# Fitting a minibinder to a bacterial copper amine oxidase domain-containing protein

The site on this bacterial copper amine oxidase domain-containing protein posed a problem of mixed chemistry. An isoleucine and a methionine lay on its strands amid arginines, lysines and acidic residues, so a partner had to cover nonpolar surface while accommodating the charges around it. The starting 91-residue minibinder approached with its second and third helices. All complexes here were modeled, and the binding outcomes were predicted from them rather than measured.

Target sequence: MASQDLTVFVNGKAVEFKTARPQVLTGRTLVPLRGIFESIGAYVEYDEANHTIKATKNNEDVELRLGARIARKNGAEIMLDIKPQVYAGTTMVPLRFIAEALGAKVEFDKANNRINITTSE

Starting binder: NSLREFENFMKKLNAKYAVVFQKKLEKKAKTLDEKKFDKLANEVYDLMDKEIYKKYGGDLSEELYKIMLDYHFKLYKIFEKMYDEVMAKKQ

## Asp46Gln + Asp49Thr + Tyr53Leu

On the binder's second helix, Asp46 grazed target Arg69 and Lys83, Asp49 formed salt bridges with target Arg28 and Arg69, and Tyr53 lay against target Thr26 and Gly27. The predicted effect of the three swaps was a large drop in affinity. The mutant could not be placed reliably on the target. Removing acids from beside the arginines was a plausible cause, though the lost aromatic ring may also have mattered.

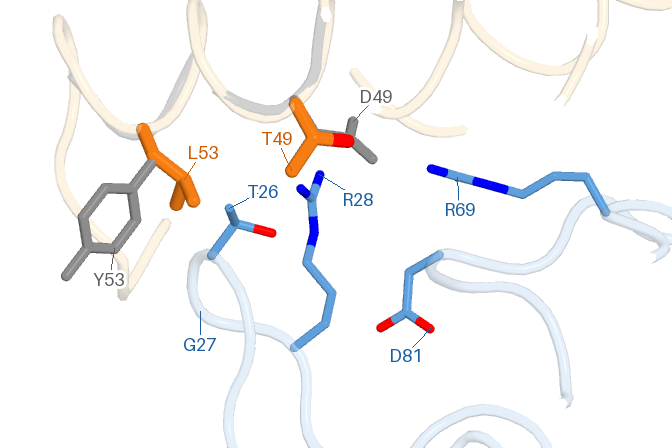
Asp49Thr and Tyr53Leu overlaid on the earlier pose near target Thr26, Gly27, Arg28 and Arg69, with old side chains gray, new ones orange and target residues blue. Only one of the repeated predictions is pictured each time, with dashes for its possible hydrogen bonds; only those that persist from model to model count as bonds in the text.

## Asp38Asn + Tyr45Phe + Leu69Phe

Binder Asp38 paired with target Arg65, Tyr45 rested on target Arg69 and Met79, and Leu69, on the third helix, touched target Asp81. This mutant showed greatly reduced predicted binding, and its position on the target was uncertain. A lost charge, a lost hydroxyl or a bulkier side chain beside the target's aspartate could each have contributed.

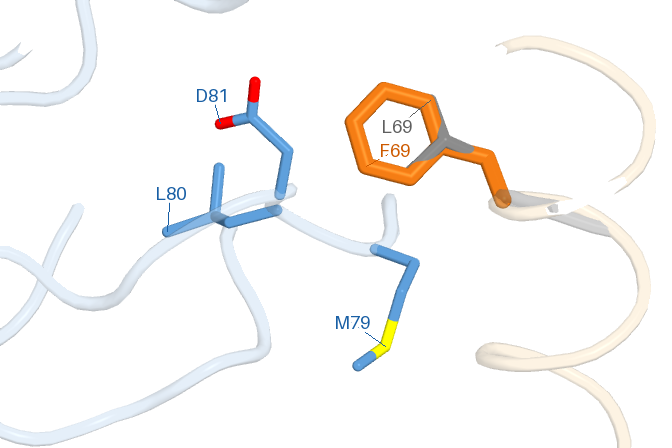
Leu69Phe overlaid on the earlier pose near target Met79, Leu80 and Asp81.

## Asp46Glu + Phe73Glu + Tyr76Ser

Binder Asp46 sat at the edge of the interface, whereas Phe73 and Tyr76 both covered target Ile70 and Met79, with Phe73 also reaching target Glu77. Modeled association was strongly disfavored relative to the starting design, and no dependable arrangement emerged. Replacing both rings with polar groups probably uncovered the nonpolar patch and brought an acid near the target's glutamate.

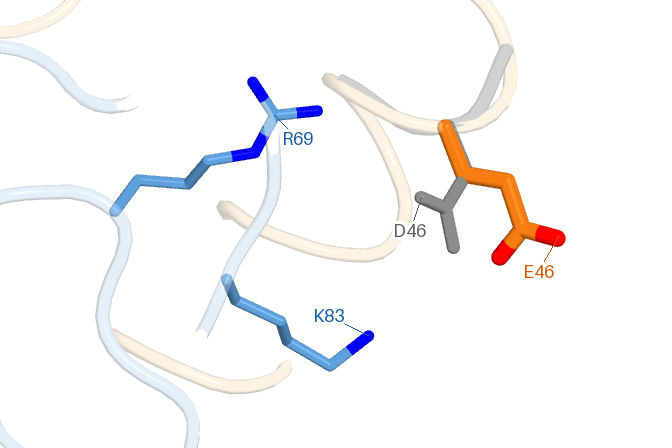
Asp46Glu overlaid on the earlier pose near target Arg69 and Lys83.

## His72Met

His72, on the binder's third helix, leaned on target Met79. Carrying methionine there, the binder was predicted to be stronger, and it became the best design so far. Met72 kept the same partner, while binder Tyr53 lost touch with target Gly27. A flexible, nonpolar side chain likely fitted the target's methionine better than a polar imidazole had.

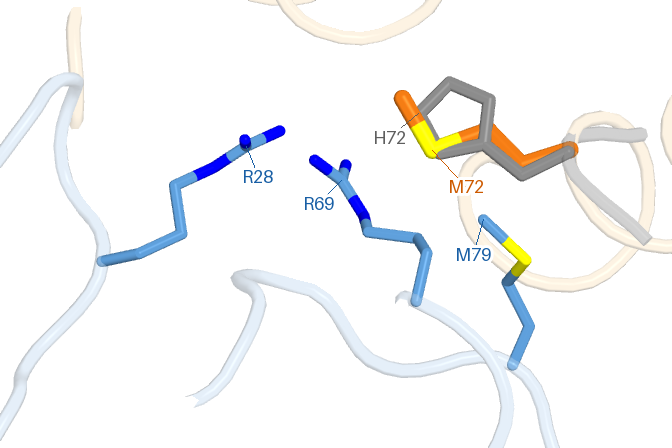
His72Met with target Arg28, Arg69 and Met79.

## Lys12Met + Val19Pro + Leu64Val + Lys74Ile

Lys12 and Val19 lay on the binder's first helix, Leu64 and Lys74 on its third, and none made lasting contact with the target. Together the swaps were predicted to leave the binder holding more tightly, and all four were carried forward. The new residues also stayed off the interface, although binder Asp38 now touched target Ala68. The contacts did little to explain the gain, which may have come from an adjustment within the binder.

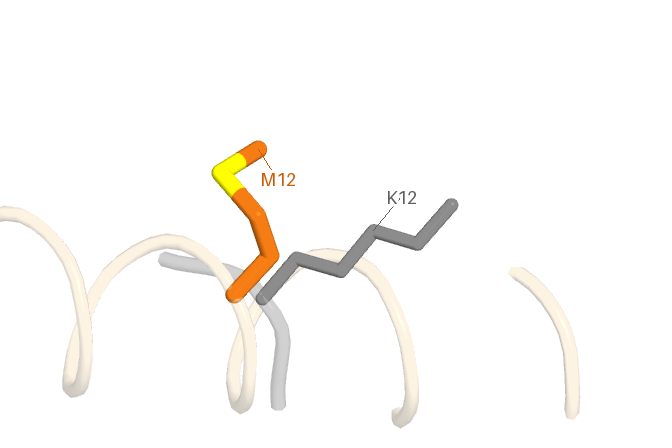
Lys12Met, with no target residue close enough to be drawn.

## Leu3Ala + Glu34Lys + Leu75Val

These residues, one on each binder helix, likewise had no steady partner on the target. In the predictions this mutant outperformed the best design so far and replaced it. The new side chains made no lasting contact either, but binder Tyr76 now packed against target Glu77 and hydrogen-bonded to it. Binder Asp38 left target Ala68, and Asp49 left target Thr26. A repositioned tyrosine might have explained the gain, but no single swap could be credited.

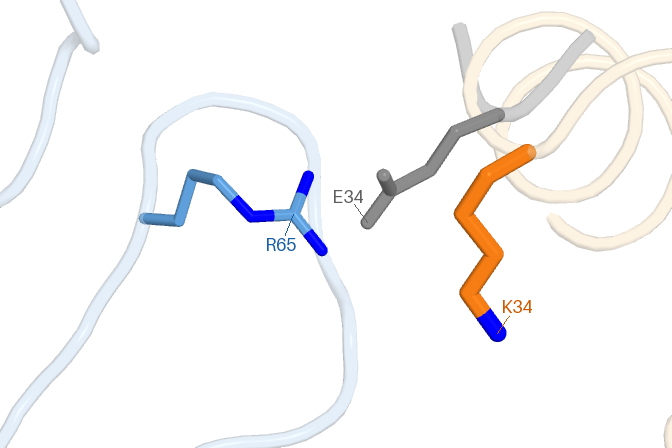
Glu34Lys with target Arg65.

## Glu62Lys + Met72Phe + Tyr76Phe

Binder Glu62 brushed target Arg96, Met72 lay on target Met79, and Tyr76 touched target Ile70 while hydrogen-bonding to target Glu77. The computed effect on affinity was sharply negative. Lys62 had no steady partner, Phe72 met target Arg69 as well as Met79, and Phe76 settled on target Ile70 and Met79. The missing hydroxyl ruled out the bond to the glutamate, though the rigid ring at 72 or the charge reversal could also have been costly.

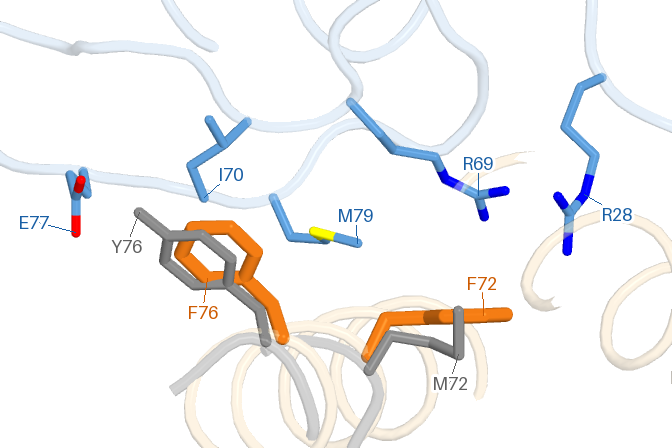
Tyr76Phe and Met72Phe with target Arg28, Arg69, Ile70, Glu77 and Met79.

## Tyr45Phe + Met72Asn + Ala88Lys

Binder Tyr45 and Met72 both touched target Met79, with Tyr45 also on target Arg69, while Ala88 lay away from the interface. The mutant showed much poorer modeled binding than the best design so far. Phe45 and Asn72 kept their partners and Lys88 found none. Binder Asp49 gained packing against target Arg28, and Tyr76 moved from target Glu77 to Met79, losing its hydrogen bond. A short polar amide was probably a poor cover for methionine, although that swap was not isolated.

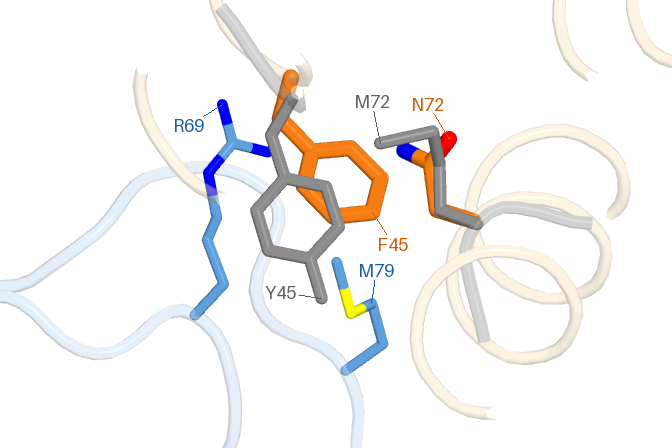
Tyr45Phe and Met72Asn with target Arg69 and Met79.

## Glu51Lys + Met68Phe + Met72Gly + Ile74Lys

Binder Met68 lay against target Arg28 and Met72 against target Met79, while Glu51 and Ile74 had no steady partners. Association was predicted to be heavily disfavored relative to the best design so far. Phe68 reached target Asp81 as well as Arg28, and binder Glu62 gained a salt bridge with target Arg96, but Gly72 scarcely met the target's methionine. Both lysines stayed off the interface. Glycine likely left a gap and may have loosened the helix.

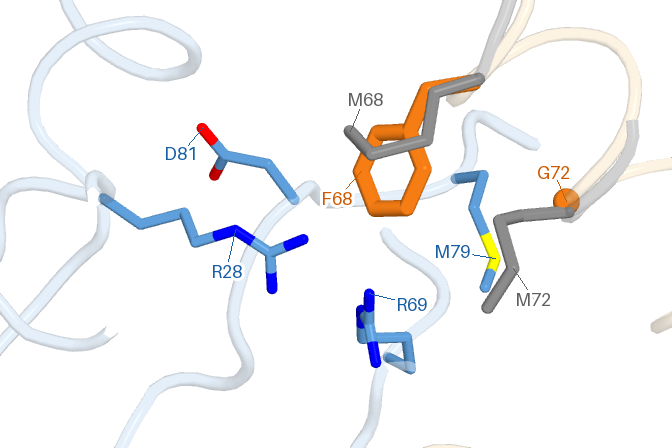
Met68Phe and Met72Gly with target Arg28, Arg69, Met79 and Asp81.

## Tyr45Phe + Phe73Leu + Lys77Arg + Glu80Ser

Binder Tyr45 rested on target Arg69 and Met79, and Phe73 spanned target Ile70, Glu77 and Met79. Binder Lys77 formed a salt bridge with that glutamate, while Glu80 held a like charge close to it. With these swaps, the binder was expected to be far weaker.

Phe45 and Arg77 preserved their contacts and Ser80 removed the like charge, but Leu73 only skimmed the patch. Binder Tyr76 let go of target Glu77, Asn42 left target Lys83, and Glu62 paired with target Arg96. Leucine was probably too small to replace the ring, though the other swaps may have shared the cost.

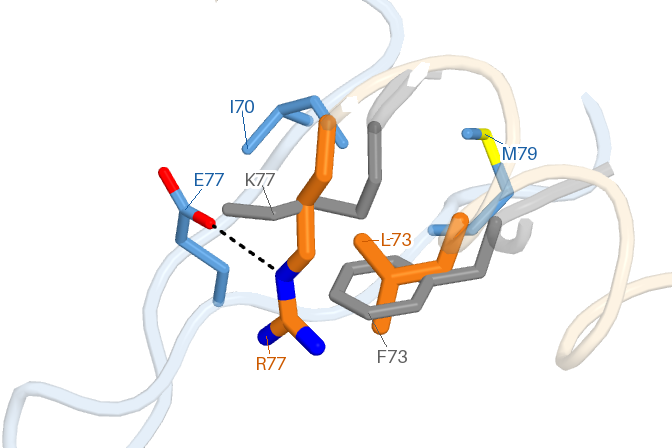
Phe73Leu and Lys77Arg with target Ile70, Glu77 and Met79.

## Asp38Asn + Asn42Met + Tyr53Lys

Along the binder's second helix, Asp38 paired with target Arg65, Asn42 hydrogen-bonded to the backbone of target Gly67 and touched target Lys83, and Tyr53 lay on target Thr26. The swaps were predicted to leave the binder holding far less tightly, with no trustworthy placement. Asparagine lacked the charge for the salt bridge and methionine could not replace the backbone bond, so the helix plausibly lost its polar anchors.

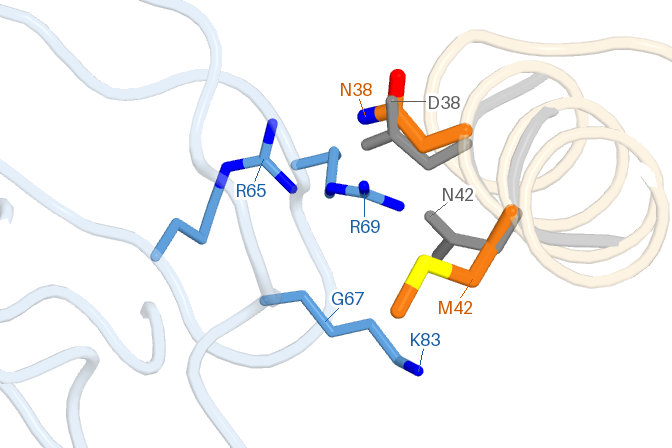
Asn42Met and Asp38Asn overlaid on the earlier pose near target Arg65, Gly67, Arg69 and Lys83.

## Tyr53Trp + Glu62Phe + Tyr76Lys

Binder Tyr53 touched target Thr26, Glu62 grazed target Arg96, and Tyr76 engaged target Ile70 and Glu77. In the models this mutant fell far short of the best design so far, and its binding position remained unresolved. Lysine could in principle have paired with the target's glutamate, but probably covered the isoleucine less well than a ring. The two bulky additions were equally possible causes.

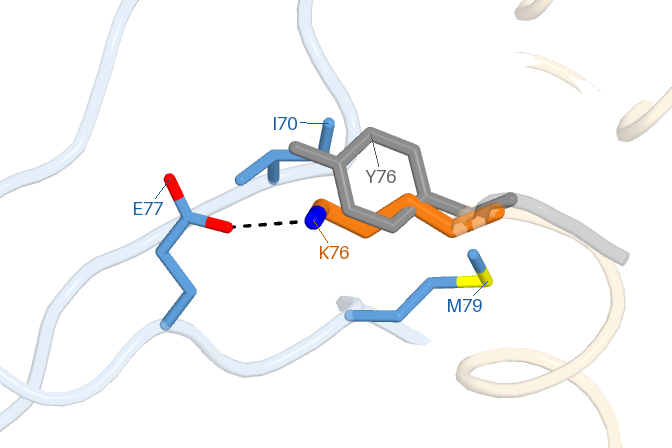
Tyr76Lys with target Ile70, Glu77 and Met79.

## Pro19Lys + Asp49Asn + Met68Phe + Phe73Lys

Binder Pro19 was off the interface, Asp49 bridged target Arg28 and Arg69, Met68 touched target Arg28, and Phe73 covered target Ile70, Glu77 and Met79. The prediction was a steep loss of affinity, and the complex could not be modeled with confidence. Neutralizing the acid between the arginines and putting a charge over the nonpolar patch were both likely liabilities.

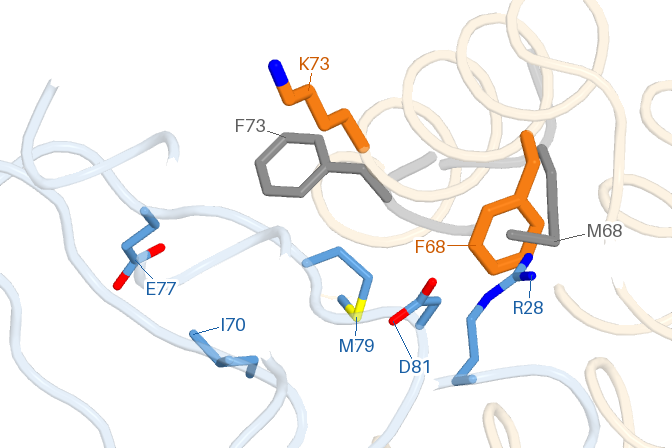
Phe73Lys and Met68Phe with target Arg28, Ile70, Glu77, Met79 and Asp81.

## Tyr65Ala

Tyr65, early in the binder's third helix, hydrogen-bonded to target Asp81 and packed against both it and target Arg96. The mutant showed greatly weakened predicted binding. Ala65 held neither partner, and a new contact between binder Tyr76 and target Met79 did not compensate. As a lone swap, this tied the loss to the tyrosine, whose hydroxyl presumably suited the carboxylate while its ring supported the arginine.

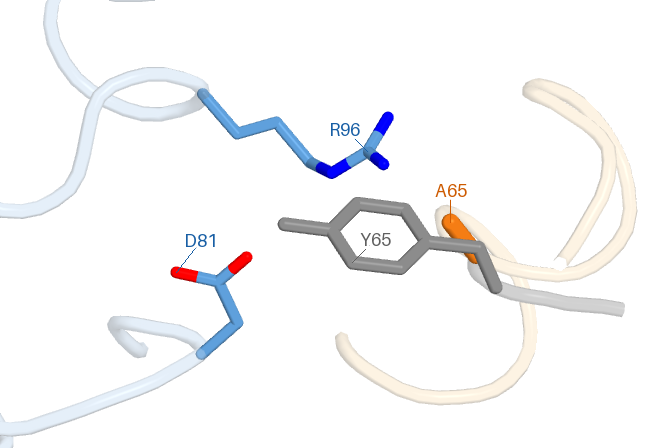
Tyr65Ala with target Asp81 and Arg96.

## Gly58Val + Glu62Met + Lys66Arg

Gly58, in the loop before the binder's third helix, brushed target Thr26 and Gly27. Binder Glu62 grazed target Arg96, and Lys66 had no steady partner. Computed association was much less favorable than for the best design so far, and no convincing placement was found. Such faint contacts hardly explained the loss, though branched valine may have strained a turn that glycine allowed.

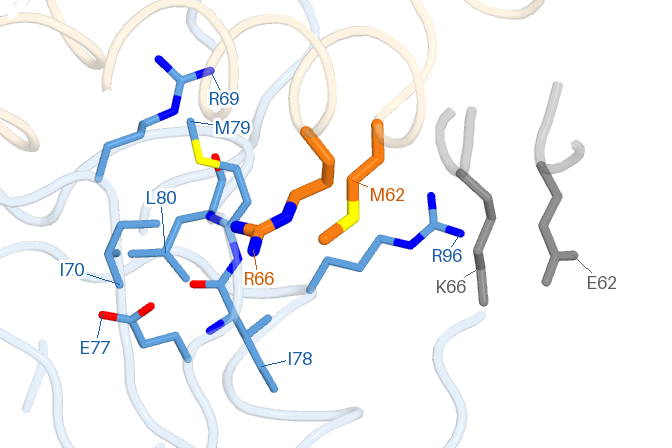
Glu62Met and Lys66Arg overlaid on the earlier pose, with target Arg69, Ile70, Glu77, Met79 and Arg96 among the residues drawn.

## Thr31Glu + Glu62Lys + Asp70Lys

Of these binder residues, only Glu62 approached the target, lightly touching its Arg96. Thr31 lay in a loop and Asp70 on the third helix. Carrying all three swaps, the binder was predicted to be much weaker, with an uncertain position on the target. Repulsion between Lys62 and the arginine was possible, but the contacts left the cause open.

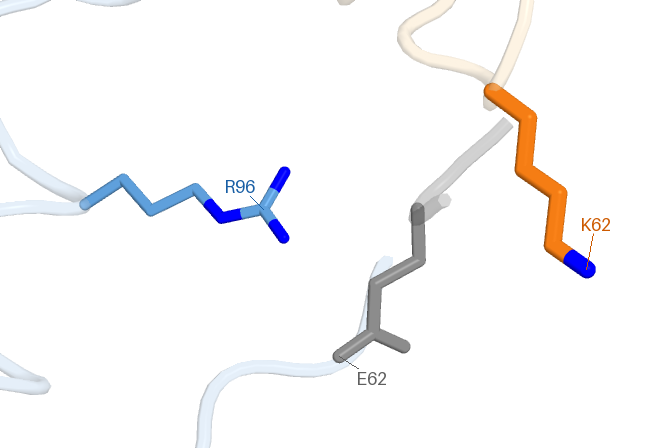
Glu62Lys overlaid on the earlier pose near target Arg96.

## Met72Gln

Binder Met72 lay against target Met79. Glutamine there was predicted to leave the binder attached far less tightly. Gln72 still touched the methionine and added a hydrogen bond to target Arg69, and binder Glu62 paired with target Arg96, but binder Tyr76 lost its hold on target Glu77. Since glutamine and methionine are similar in length, polarity was the likely problem, consistent with the histidine and asparagine results.

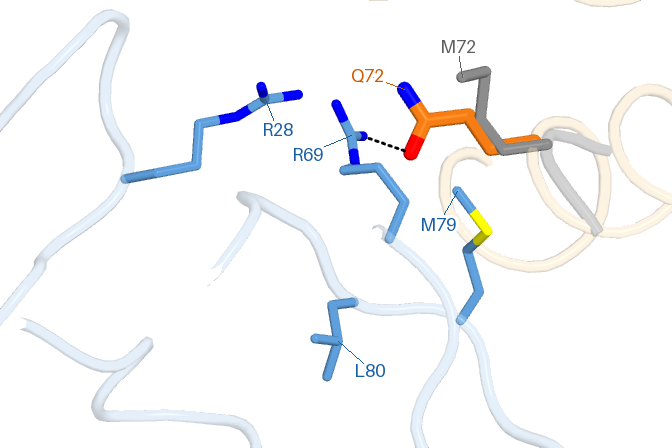
Met72Gln with target Arg28, Arg69, Met79 and Leu80.

## What the target wanted from a binder

The best design overall combined His72Met with Lys12Met + Val19Pro + Leu64Val + Lys74Ile and Leu3Ala + Glu34Lys + Leu75Val. It was predicted to bind far better than the start, through a confidently modeled interface.

Final binder: NSAREFENFMKMLNAKYAPVFQKKLEKKAKTLDKKKFDKLANEVYDLMDKEIYKKYGGDLSEEVYKIMLDYMFIVYKIFEKMYDEVMAKKQ

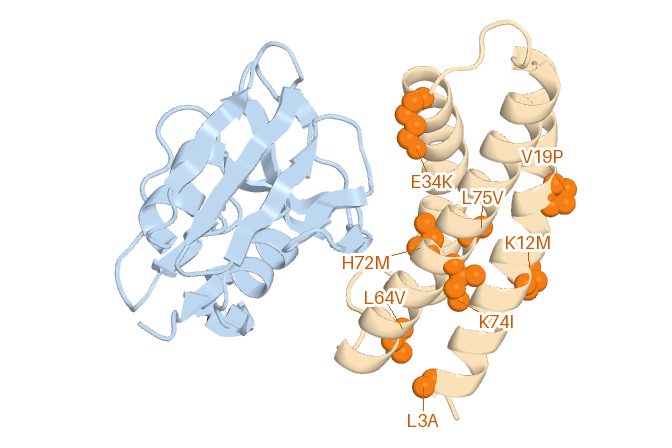
The final complex, with the target pale blue, the binder pale orange and side chains that differ from the start shown as orange spheres.

The clearest preferences, each isolated by a single swap, were for flexible, nonpolar methionine at binder position 72, against target Met79, and tyrosine at 65, against target Asp81 and Arg96. On evidence from combined swaps, the predictions also favored binder Phe73 and Tyr76 over target Ile70, with the tyrosine's hydroxyl bonded to target Glu77.

Around that center, the favored binder offered acids at 38 and 49 to the target's arginines, an amide at 42 to the backbone of target Gly67, and a base at 77 to target Glu77. Binder Tyr45, Tyr53, Met68 and Leu69 completed the packing, though none was tested alone.

The predictions argued against small or polar side chains over target Ile70 and Met79, against neutralizing the binder's acids at 38 and 49, and against trimming its Tyr65. Extra hydrogen bonds or salt bridges at the rim did not rescue mutants that gave up nonpolar cover at the center.